# Fitting a nanobody to a DUF4351 protein

A helical surface that mixes oily and charged side chains poses a chemical problem: a binder must cover the oily patches without stranding charges away from water. Here that surface belongs to a DUF4351 domain-containing protein from Cyanophyceae, and the binder is a 120-residue nanobody. All structures and binding outcomes are model predictions, so experiments could disagree.

Target sequence: MGGVIDMEEAPMYQEIMKRGKLEIIFRQINRRFGVISPELESQIQELSNQQLDALVDVFLDFSQASDLVNWMANQE

Starting nanobody: QVQLVETGGGLVQAGGSLRLSCAASGNISSIDVMGWFRQAPGKQRELVAAIWGSGSTLYADSVKGRFTISRDNTKGSVYLQMNSLKPEDTAVYYCAAFVFGGGRDVADYWGRGTQVTVSS

Backbone model:
């Protein structure tokens, strides 16, 4: 049975994982803060898988959209 | 838990077409991505096509323009229309489903596979 470990490093598998995480995160952003700027959206799309995991960990602590903007500024 | 069952494999002449189906059962509302992978003898399993809940798709370069993935969200089913088949498409085709539960831990589920054989 092909498991997660034997495909974890494949470029196409990593792309599926990244796009899946992004879809979930944007859904949560839109639910909580509404439409965000194209510039912020683009910055989030460029985050690494590790950075996306970090964002997931802190997202529920954000009270307003500016918290997200400030968090993104500290990642660059 | 998610269970996946593939159907539609078989023997076909080069240039022909097949349509694969994958039926999901169990906690299907949690599935974020479904897709098809294939493995030929002596080769590594490779992605063929994937489709997200949003409708976004991804295709391996080797199948672009020939294969089309689609899904029926109400049935938890995914389909792969394979046209212009070539002998190099011969492989076991596996349906896969991915659940991104809070975005950090990803669970993957796999079917047992269906054989596709393309004769020259």
């Amino acid at each position: 049975m092909g498991g997660v470990i034997d495909m974890e490093e494949a470029p196409m598998y990593q792309e599926i994982m990244k796009r899946g995480k992004l879809e979930i995160i944007f859904r949560q952003i839109n639910r909580r803060f509404g439409v965000i700027s194209p510039e912020l959206e683009s910055q989030i799309q460029e985050l690494s898988n590790q950075q996306l995991d970090a964002l997931v960990d802190v997202f529920l602590d954000f009270s307003q959209a500016s918290d997200l903007v400030n968090w993104m500024a500290n990642q660059e | 838990q998610v269970q996946l069952v593939e159907t539609g494999g078989g023997l076909v002449q080069a240039g022909g077409s097949l349509r694969l189906s994958c039926a999901a059962s169990g906690n299907i509302s949690s599935i974020d991505v479904m897709g098809w992978f294939r493995q030929a003898p002596g080769k590594q399993r490779e992605l063929v096509a994937a489709i997200w809940g949003s409708g976004s798709t991804l295709y391996a370069d080797s199948v672009k323009g020939r294969f089309t993935i689609s899904r029926d969200n109400t049935k938890g089913s995914v389909y792969l229309q394979m046209n212009s088949l070539k002998p190099e498409d011969t492989a076991v085709y596996y349906c896969a489903a991915f659940v991104f539960g809070g975005g950090r831990d990803v669970a993957d589920y796999w079917g047992r596979g269906t054989q596709v054989t393309v004769s020259s």

Numbering is sequential along each chain, not by an antibody scheme. Residues belong to the binder unless marked as the target's. Each variant is made from the parent sequence, the best design so far.

## 1. p.Asp32Tyr

Problem: Asp32, in the binding loop CDR1, has no assignable contacts because the starting design has no reliable pose. Does p.Asp32Tyr damage the interface?

Solution: No, it is predicted to benefit binding, and it is kept. Tyr32 rests against target Met17, Gly20 and Ile24. A ring probably suits this nonpolar patch better than a carboxylate, with glycine leaving it room.

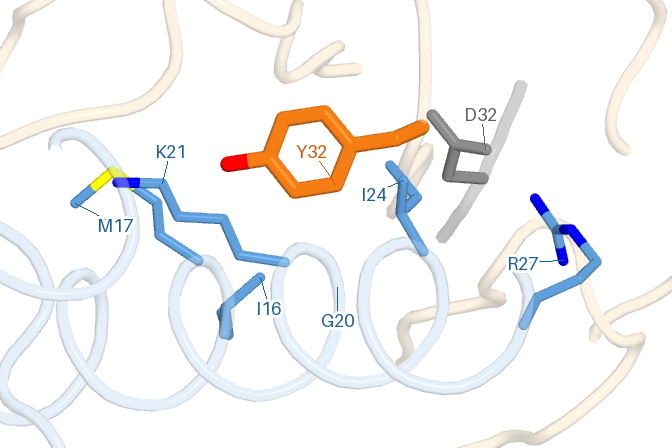
The change p.Asp32Tyr is shown with the old side chain gray, the new one orange, and target Ile16, Met17, Gly20, Lys21, Ile24 and Arg27 blue. The close-ups each come from a single predicted structure, whose polar contacts are dashed; the description keeps to bonds found in a majority of the models.

## 2. p.Tyr32Phe and p.Phe98Ile

Problem: Tyr32 covers target Met17, Gly20 and Ile24, while Phe98 in CDR3 meets target Tyr13, Ile16 and Met17. What would you anticipate from p.Tyr32Phe with p.Phe98Ile?

Solution: A large predicted decline, with no dependable pose. Losing the hydroxyl at 32, the ring at 98, or both could be responsible.

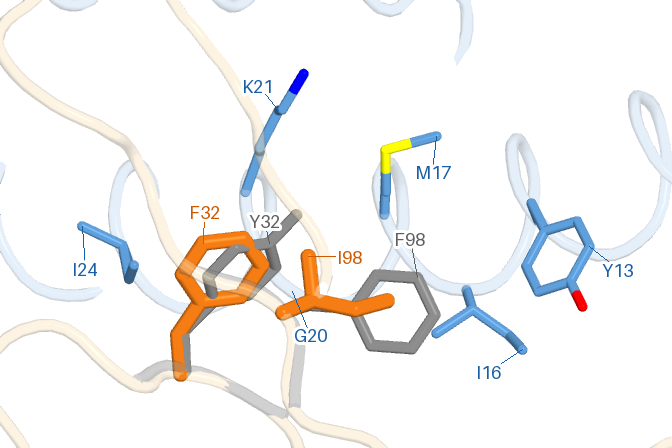
The changes p.Tyr32Phe and p.Phe98Ile are overlaid on the parent pose near target Tyr13, Met17 and Ile24.

## 3. p.Ser56Thr

Problem: Ser56 in CDR2 grazes target Arg19 and Glu23. How does p.Ser56Thr stack up against the parent sequence?

Solution: Behind it in predicted binding, and the pose becomes uncertain. Branching next to the backbone may disturb the loop, but such faint contacts explain little.

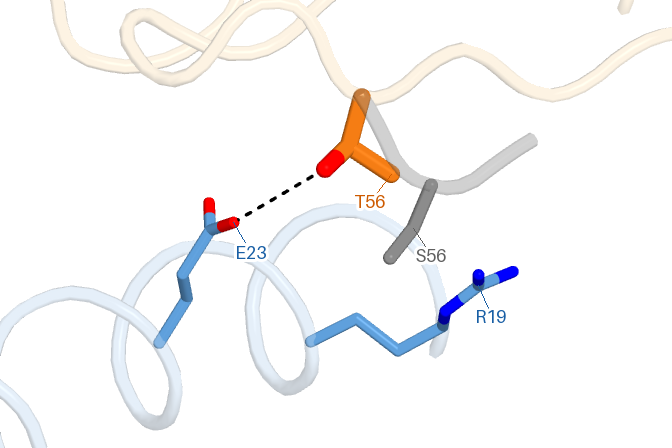
The change p.Ser56Thr appears beside target Arg19 and Glu23.

## 4. p.Ser54His

Problem: Ser54 in CDR2 hydrogen-bonds to target Glu23. Is binding up, down or flat after p.Ser54His?

Solution: Far down in the prediction, with no settled pose. The bulky imidazole probably cannot reproduce the small hydroxyl's approach to the carboxylate.

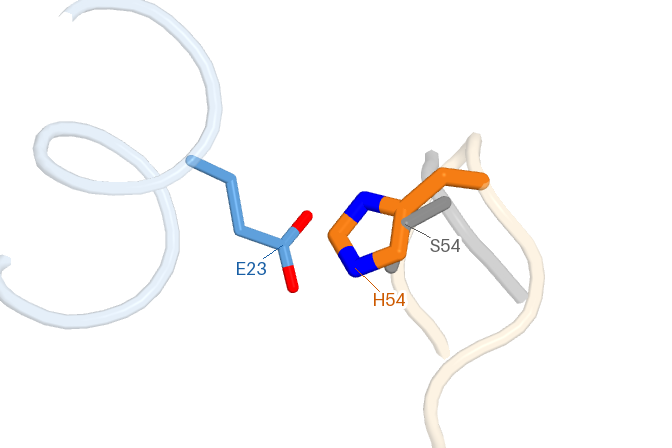
The change p.Ser54His is overlaid on the parent pose near target Glu23.

## 5. p.Ser54Ala and p.Phe100Tyr

Problem: Ser54 bonds to target Glu23, and Phe100 in CDR3 lies against target Lys21 and Val56. Do p.Ser54Ala and p.Phe100Tyr leave the target more firmly bound?

Solution: No, the predicted hold is much weaker, and the placement is unreliable. Alanine removes a bonding hydroxyl, while tyrosine adds one beside nonpolar atoms. Either might be costly.

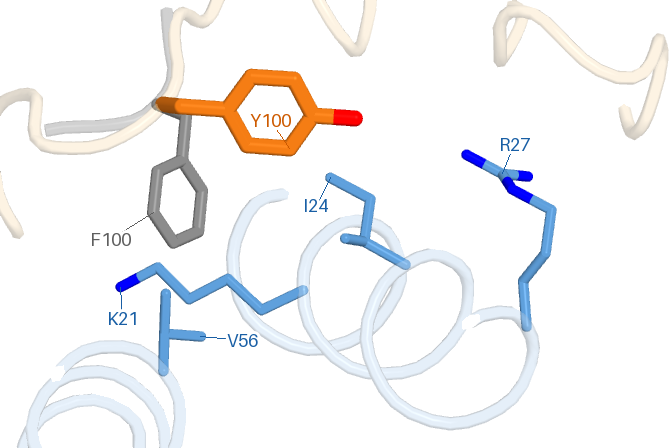
The change p.Phe100Tyr is overlaid on the parent pose near target Lys21, Ile24, Arg27 and Val56.

## 6. p.Ser54Tyr and p.Val106Ile

Problem: Ser54 bonds to target Glu23, and Val106 in CDR3 touches target Tyr13. Is binding lower or higher after p.Ser54Tyr with p.Val106Ile?

Solution: Much lower, as computed, with no clear pose. Losing serine's bond is a plausible cause, although the larger isoleucine may contribute.

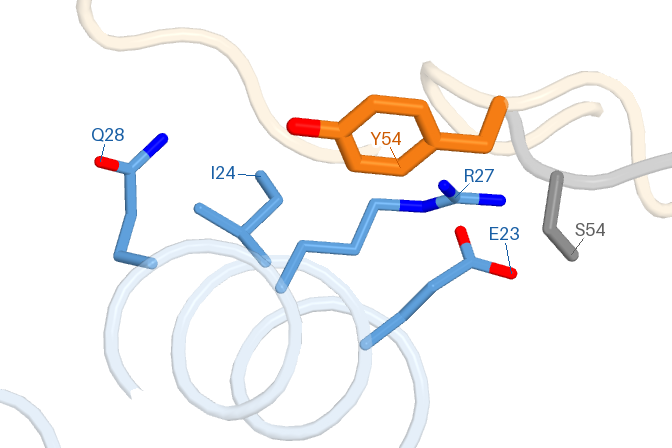
The change p.Ser54Tyr appears with target Glu23, Ile24, Arg27 and Gln28.

## 7. p.Phe100Trp and p.Val106Ile

Problem: Phe100 contacts target Lys21 and Val56, and Val106 contacts target Tyr13. Do p.Phe100Trp and p.Val106Ile damage the interface?

Solution: Yes, binding is expected to suffer badly, and no trustworthy pose emerges. Both side chains grow while staying hydrophobic, which suggests crowding, but neither change is tested alone.

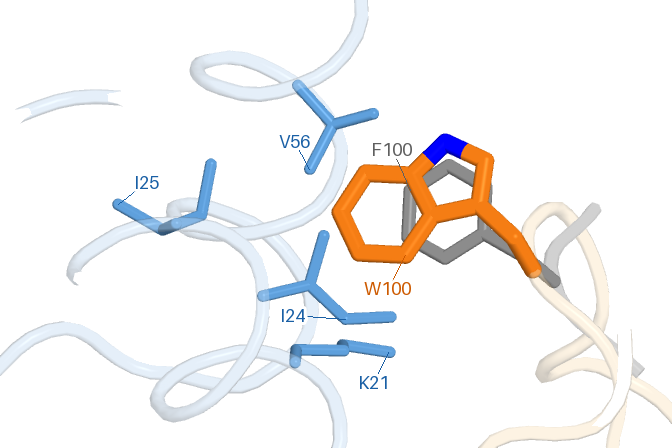
The change p.Phe100Trp appears with target Lys21, Ile24, Ile25 and Val56.

## 8. p.Ser54His and p.Phe98Met

Problem: Ser54 bonds to target Glu23, and Phe98 covers target Tyr13, Ile16 and Met17. What would you expect from p.Ser54His with p.Phe98Met?

Solution: A steep predicted decline, leaving the pose unresolved. Histidine alone does similar harm in variant 4, so this says little about trading a rigid ring for flexible methionine.

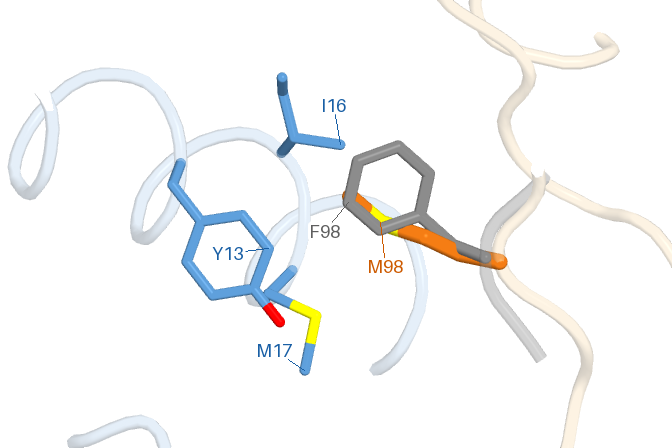
The change p.Phe98Met appears with target Tyr13, Ile16 and Met17.

## 9. p.Tyr59Val and p.Arg104Lys

Problem: Tyr59 in CDR2 has no lasting target contact, and Arg104 in CDR3 brushes target Met17. How does p.Tyr59Val with p.Arg104Lys compare with the parent sequence?

Solution: It comes out ahead in predicted binding, and both changes are kept. Val59 still lacks a steady partner, and Lys104 only brushes target Met17. Leu58 now meets target Ile16, while framework residues Phe37, Arg45 and Leu47 lose contacts with target Met12, Tyr13 and Ile16, respectively. These contacts do not readily explain the gain.

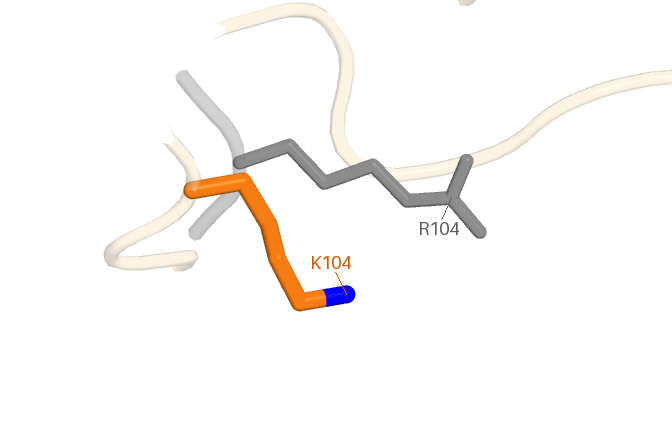
The change p.Arg104Lys appears with no target residue close enough to draw.

## 10. p.Ser54Tyr

Problem: Ser54 now bonds to target Glu23 through both backbone and side chain. Up, down or flat: where does p.Ser54Tyr take binding?

Solution: Down, by prediction. Tyr54 leans on target Glu23, Ile24 and Arg27, and Arg45 and Tyr94 reach target Met1. The added packing apparently fails to repay the lost hydrogen bonding.

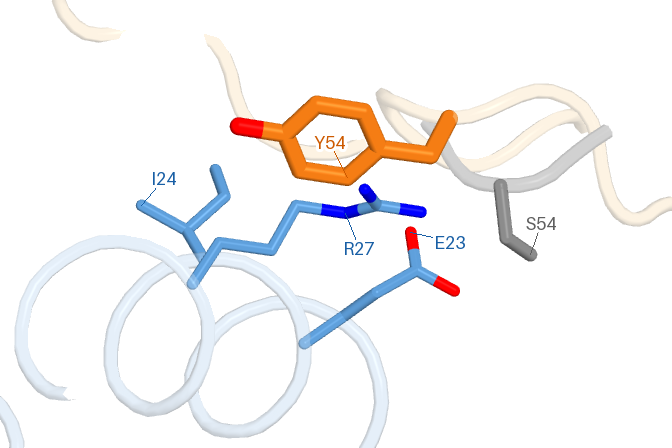
The change p.Ser54Tyr appears with target Glu23, Ile24 and Arg27.

## 11. p.Trp52Gln and p.Ser54Asn

Problem: Trp52 in CDR2 covers target Ile16, Arg19 and Glu23 and hydrogen-bonds to that isoleucine's backbone. Ser54 bonds to target Glu23. Do p.Trp52Gln and p.Ser54Asn hold the target more firmly?

Solution: No, far less firmly as modelled, with no credible pose. Amides can donate hydrogen bonds, but these may lack tryptophan's broad surface or serine's geometry.

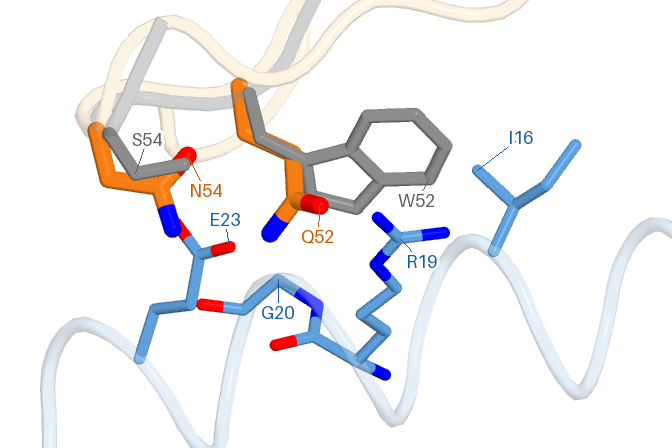
The changes p.Trp52Gln and p.Ser54Asn are overlaid on the parent pose near target Ile16, Arg19, Gly20 and Glu23.

## 12. p.Val33Met and p.Gly101His

Problem: Val33 in CDR1 touches target Ile16, and the backbone of Gly101 in CDR3 hydrogen-bonds to target Asp53. Is binding lower or higher after p.Val33Met with p.Gly101His?

Solution: Predicted binding is much lower, and the pose is in doubt. Methionine may be too long, or the loop may need glycine's flexibility.

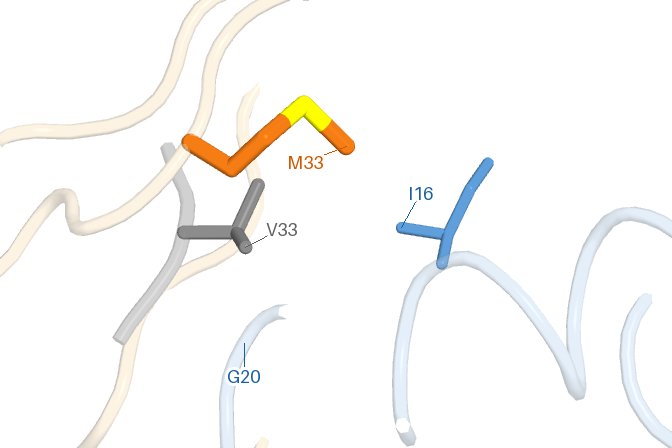
The change p.Val33Met appears with target Ile16 and Gly20.

## 13. p.Ser54Lys

Problem: Ser54 hydrogen-bonds to the negatively charged target Glu23. Does introducing a positive charge with p.Ser54Lys harm the interface?

Solution: Yes, predicted binding suffers greatly. Lys54 scarcely meets target Glu23. Phe37, Leu47 and Phe98 gain packing, while Leu58 leaves target Ile16. Opposite charge seems a poor substitute for well-placed hydrogen bonds.

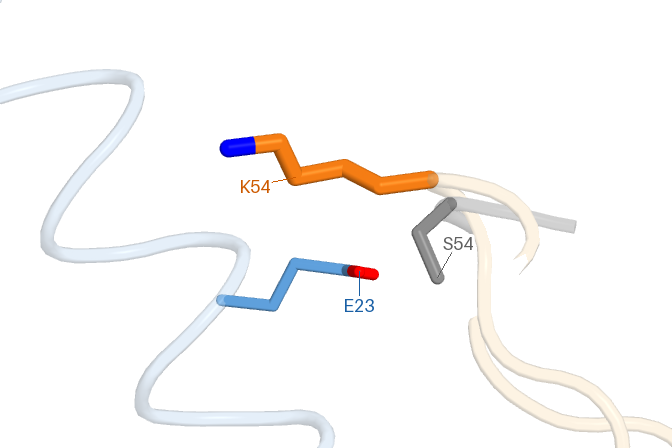
The change p.Ser54Lys appears beside target Glu23.

## 14. p.Ser56Thr and p.Phe100Leu

Problem: Ser56 skims target Arg19, and Phe100 nestles against target Lys21, Ile24 and Val56. What would you anticipate from p.Ser56Thr with p.Phe100Leu?

Solution: A large computed decline, without a reliable placement. Threonine is already unfavorable in variant 3, and leucine may add to the loss by filling less space than the ring.

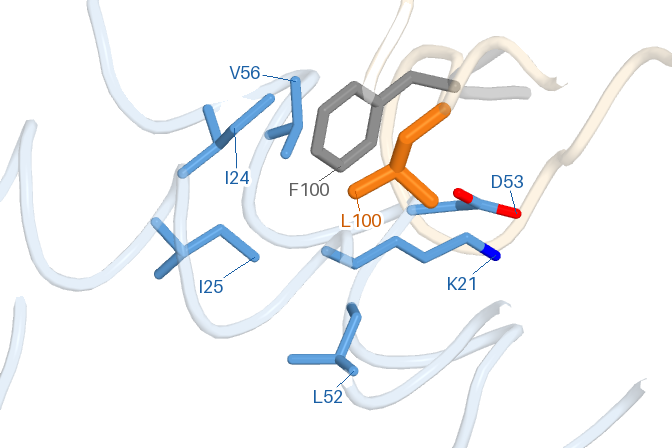
The change p.Phe100Leu is overlaid on the parent pose near target Lys21, Ile24, Ile25 and Val56.

## 15. p.Trp52Thr and p.Ser56Leu

Problem: Trp52 covers target Ile16, Arg19 and Glu23 and bonds to the target backbone, while Ser56 skims target Arg19. How does p.Trp52Thr with p.Ser56Leu stack up against the parent sequence?

Solution: Ahead of it in predicted binding, so both changes are kept. The pose shifts. Thr52 touches target Ile16 and Gly20 and hydrogen-bonds to target Glu23, while Leu56 covers target Ile16 and Arg19. Val33 moves from target Ile16 to Met17, Phe37 moves from target Tyr13 to Gly3, Gln44 gains target Val4, and Val106 loses target Ile5. Plausibly, threonine helps satisfy the carboxylate while leucine takes over some of tryptophan's packing, though neither earns sole credit.

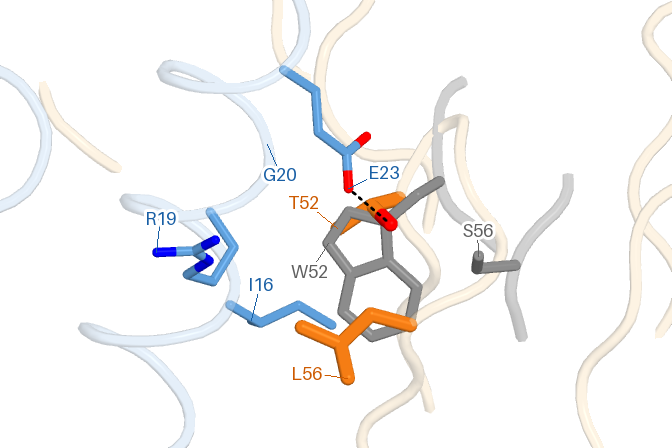
The changes p.Trp52Thr and p.Ser56Leu appear with target Ile16, Arg19, Gly20 and Glu23.

## 16. p.Leu56Ser and p.Gly103Pro

Problem: Leu56 lies on target Ile16 and Arg19, and Gly103 in CDR3 has no persistent target contact. Is binding up, down or flat after p.Leu56Ser with p.Gly103Pro?

Solution: Down, as modelled. Ser56 retains only target Arg19. Thr52 and Ser54 gain packing, but Arg45 and Leu47 lose their backbone bonds to target Val4, and Arg45 leaves target Met1. Reduced hydrophobic cover or a loop stiffened by proline could be responsible.

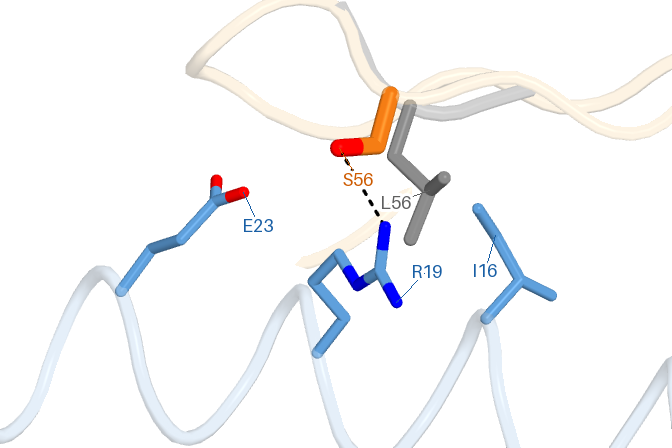
The change p.Leu56Ser appears with target Ile16, Arg19 and Glu23.

## 17. p.Val59His and p.Phe98Asp

Problem: Val59 lightly touches target Glu9, and Phe98 rests on target Met17. Do p.Val59His and p.Phe98Asp leave the target more firmly bound?

Solution: No, the predicted grip is far weaker. His59 finds no steady partner. Asp98 hydrogen-bonds to target Tyr13 and contacts both it and target Met17. Phe37 switches partners, Val33 leaves target Met17, and Leu47 loses its backbone bond to target Val4. A charge in this oily patch probably costs more than the new bond returns, although histidine may share the blame.

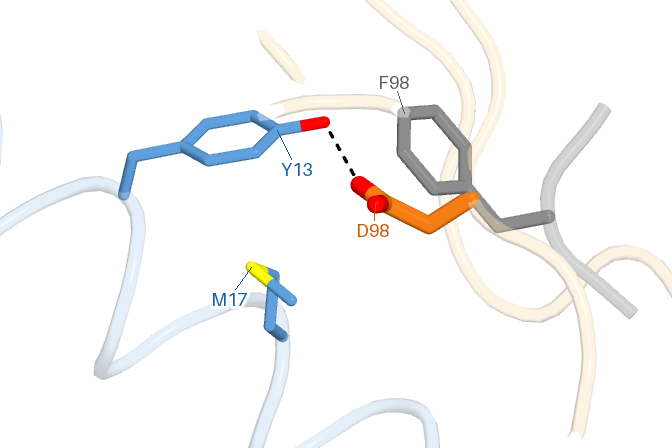
The change p.Phe98Asp appears with target Tyr13 and Met17.

## What this target wants

The best design is variant 15, carrying p.Asp32Tyr, p.Trp52Thr, p.Ser56Leu, p.Tyr59Val and p.Arg104Lys. It is predicted to bind far better than the start, with moderate confidence in the interface.

Final nanobody: QVQLVETGGGLVQAGGSLRLSCAASGNISSIYVMGWFRQAPGKQRELVAAITGSGLTLVADSVKGRFTISRDNTKGSVYLQMNSLKPEDTAVYYCAAFVFGGGKDVADYWGRGTQVTVSS

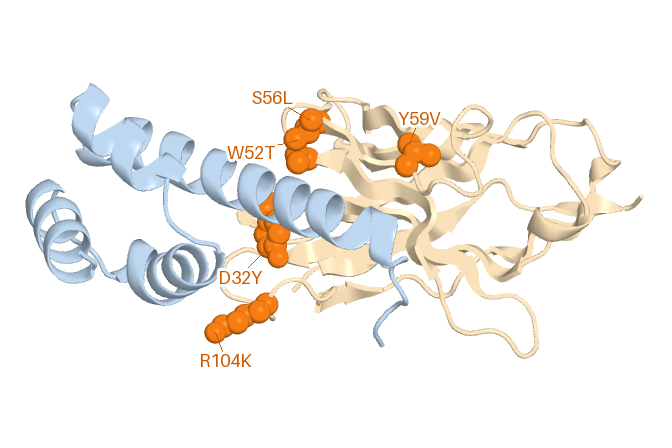
The final complex shows the target in pale blue, the binder in pale orange, and side chains that differ from the start as orange spheres.

The predictions favor hydrophobic cover along the target's helices. Tyr32, the only gain traced to a single change, lies over target Met17, Gly20, Lys21 and Ile24. Phe98 meets target Met17, Leu56 and Leu58 cover target Ile16, and Phe100 fits against target Ile24, Ile25, Val56, Phe59 and Leu60.

They also favor compact hydrogen-bond donors around target Glu23, supplied by Thr52, Ser54 and the Gly53 backbone. Asp105 forms a salt bridge with target Lys21, and the backbones of Arg45 and Leu47 pair with target Val4, though no variant changes those residues.

The predictions most clearly disfavor bulky replacements for Ser54, even a positively charged one. They also argue against aspartate at 32 and, alongside Trp52, threonine at 56. Phenylalanine remains the safest choice at 98 and 100, since every replacement fares much worse, although each comes paired with another change.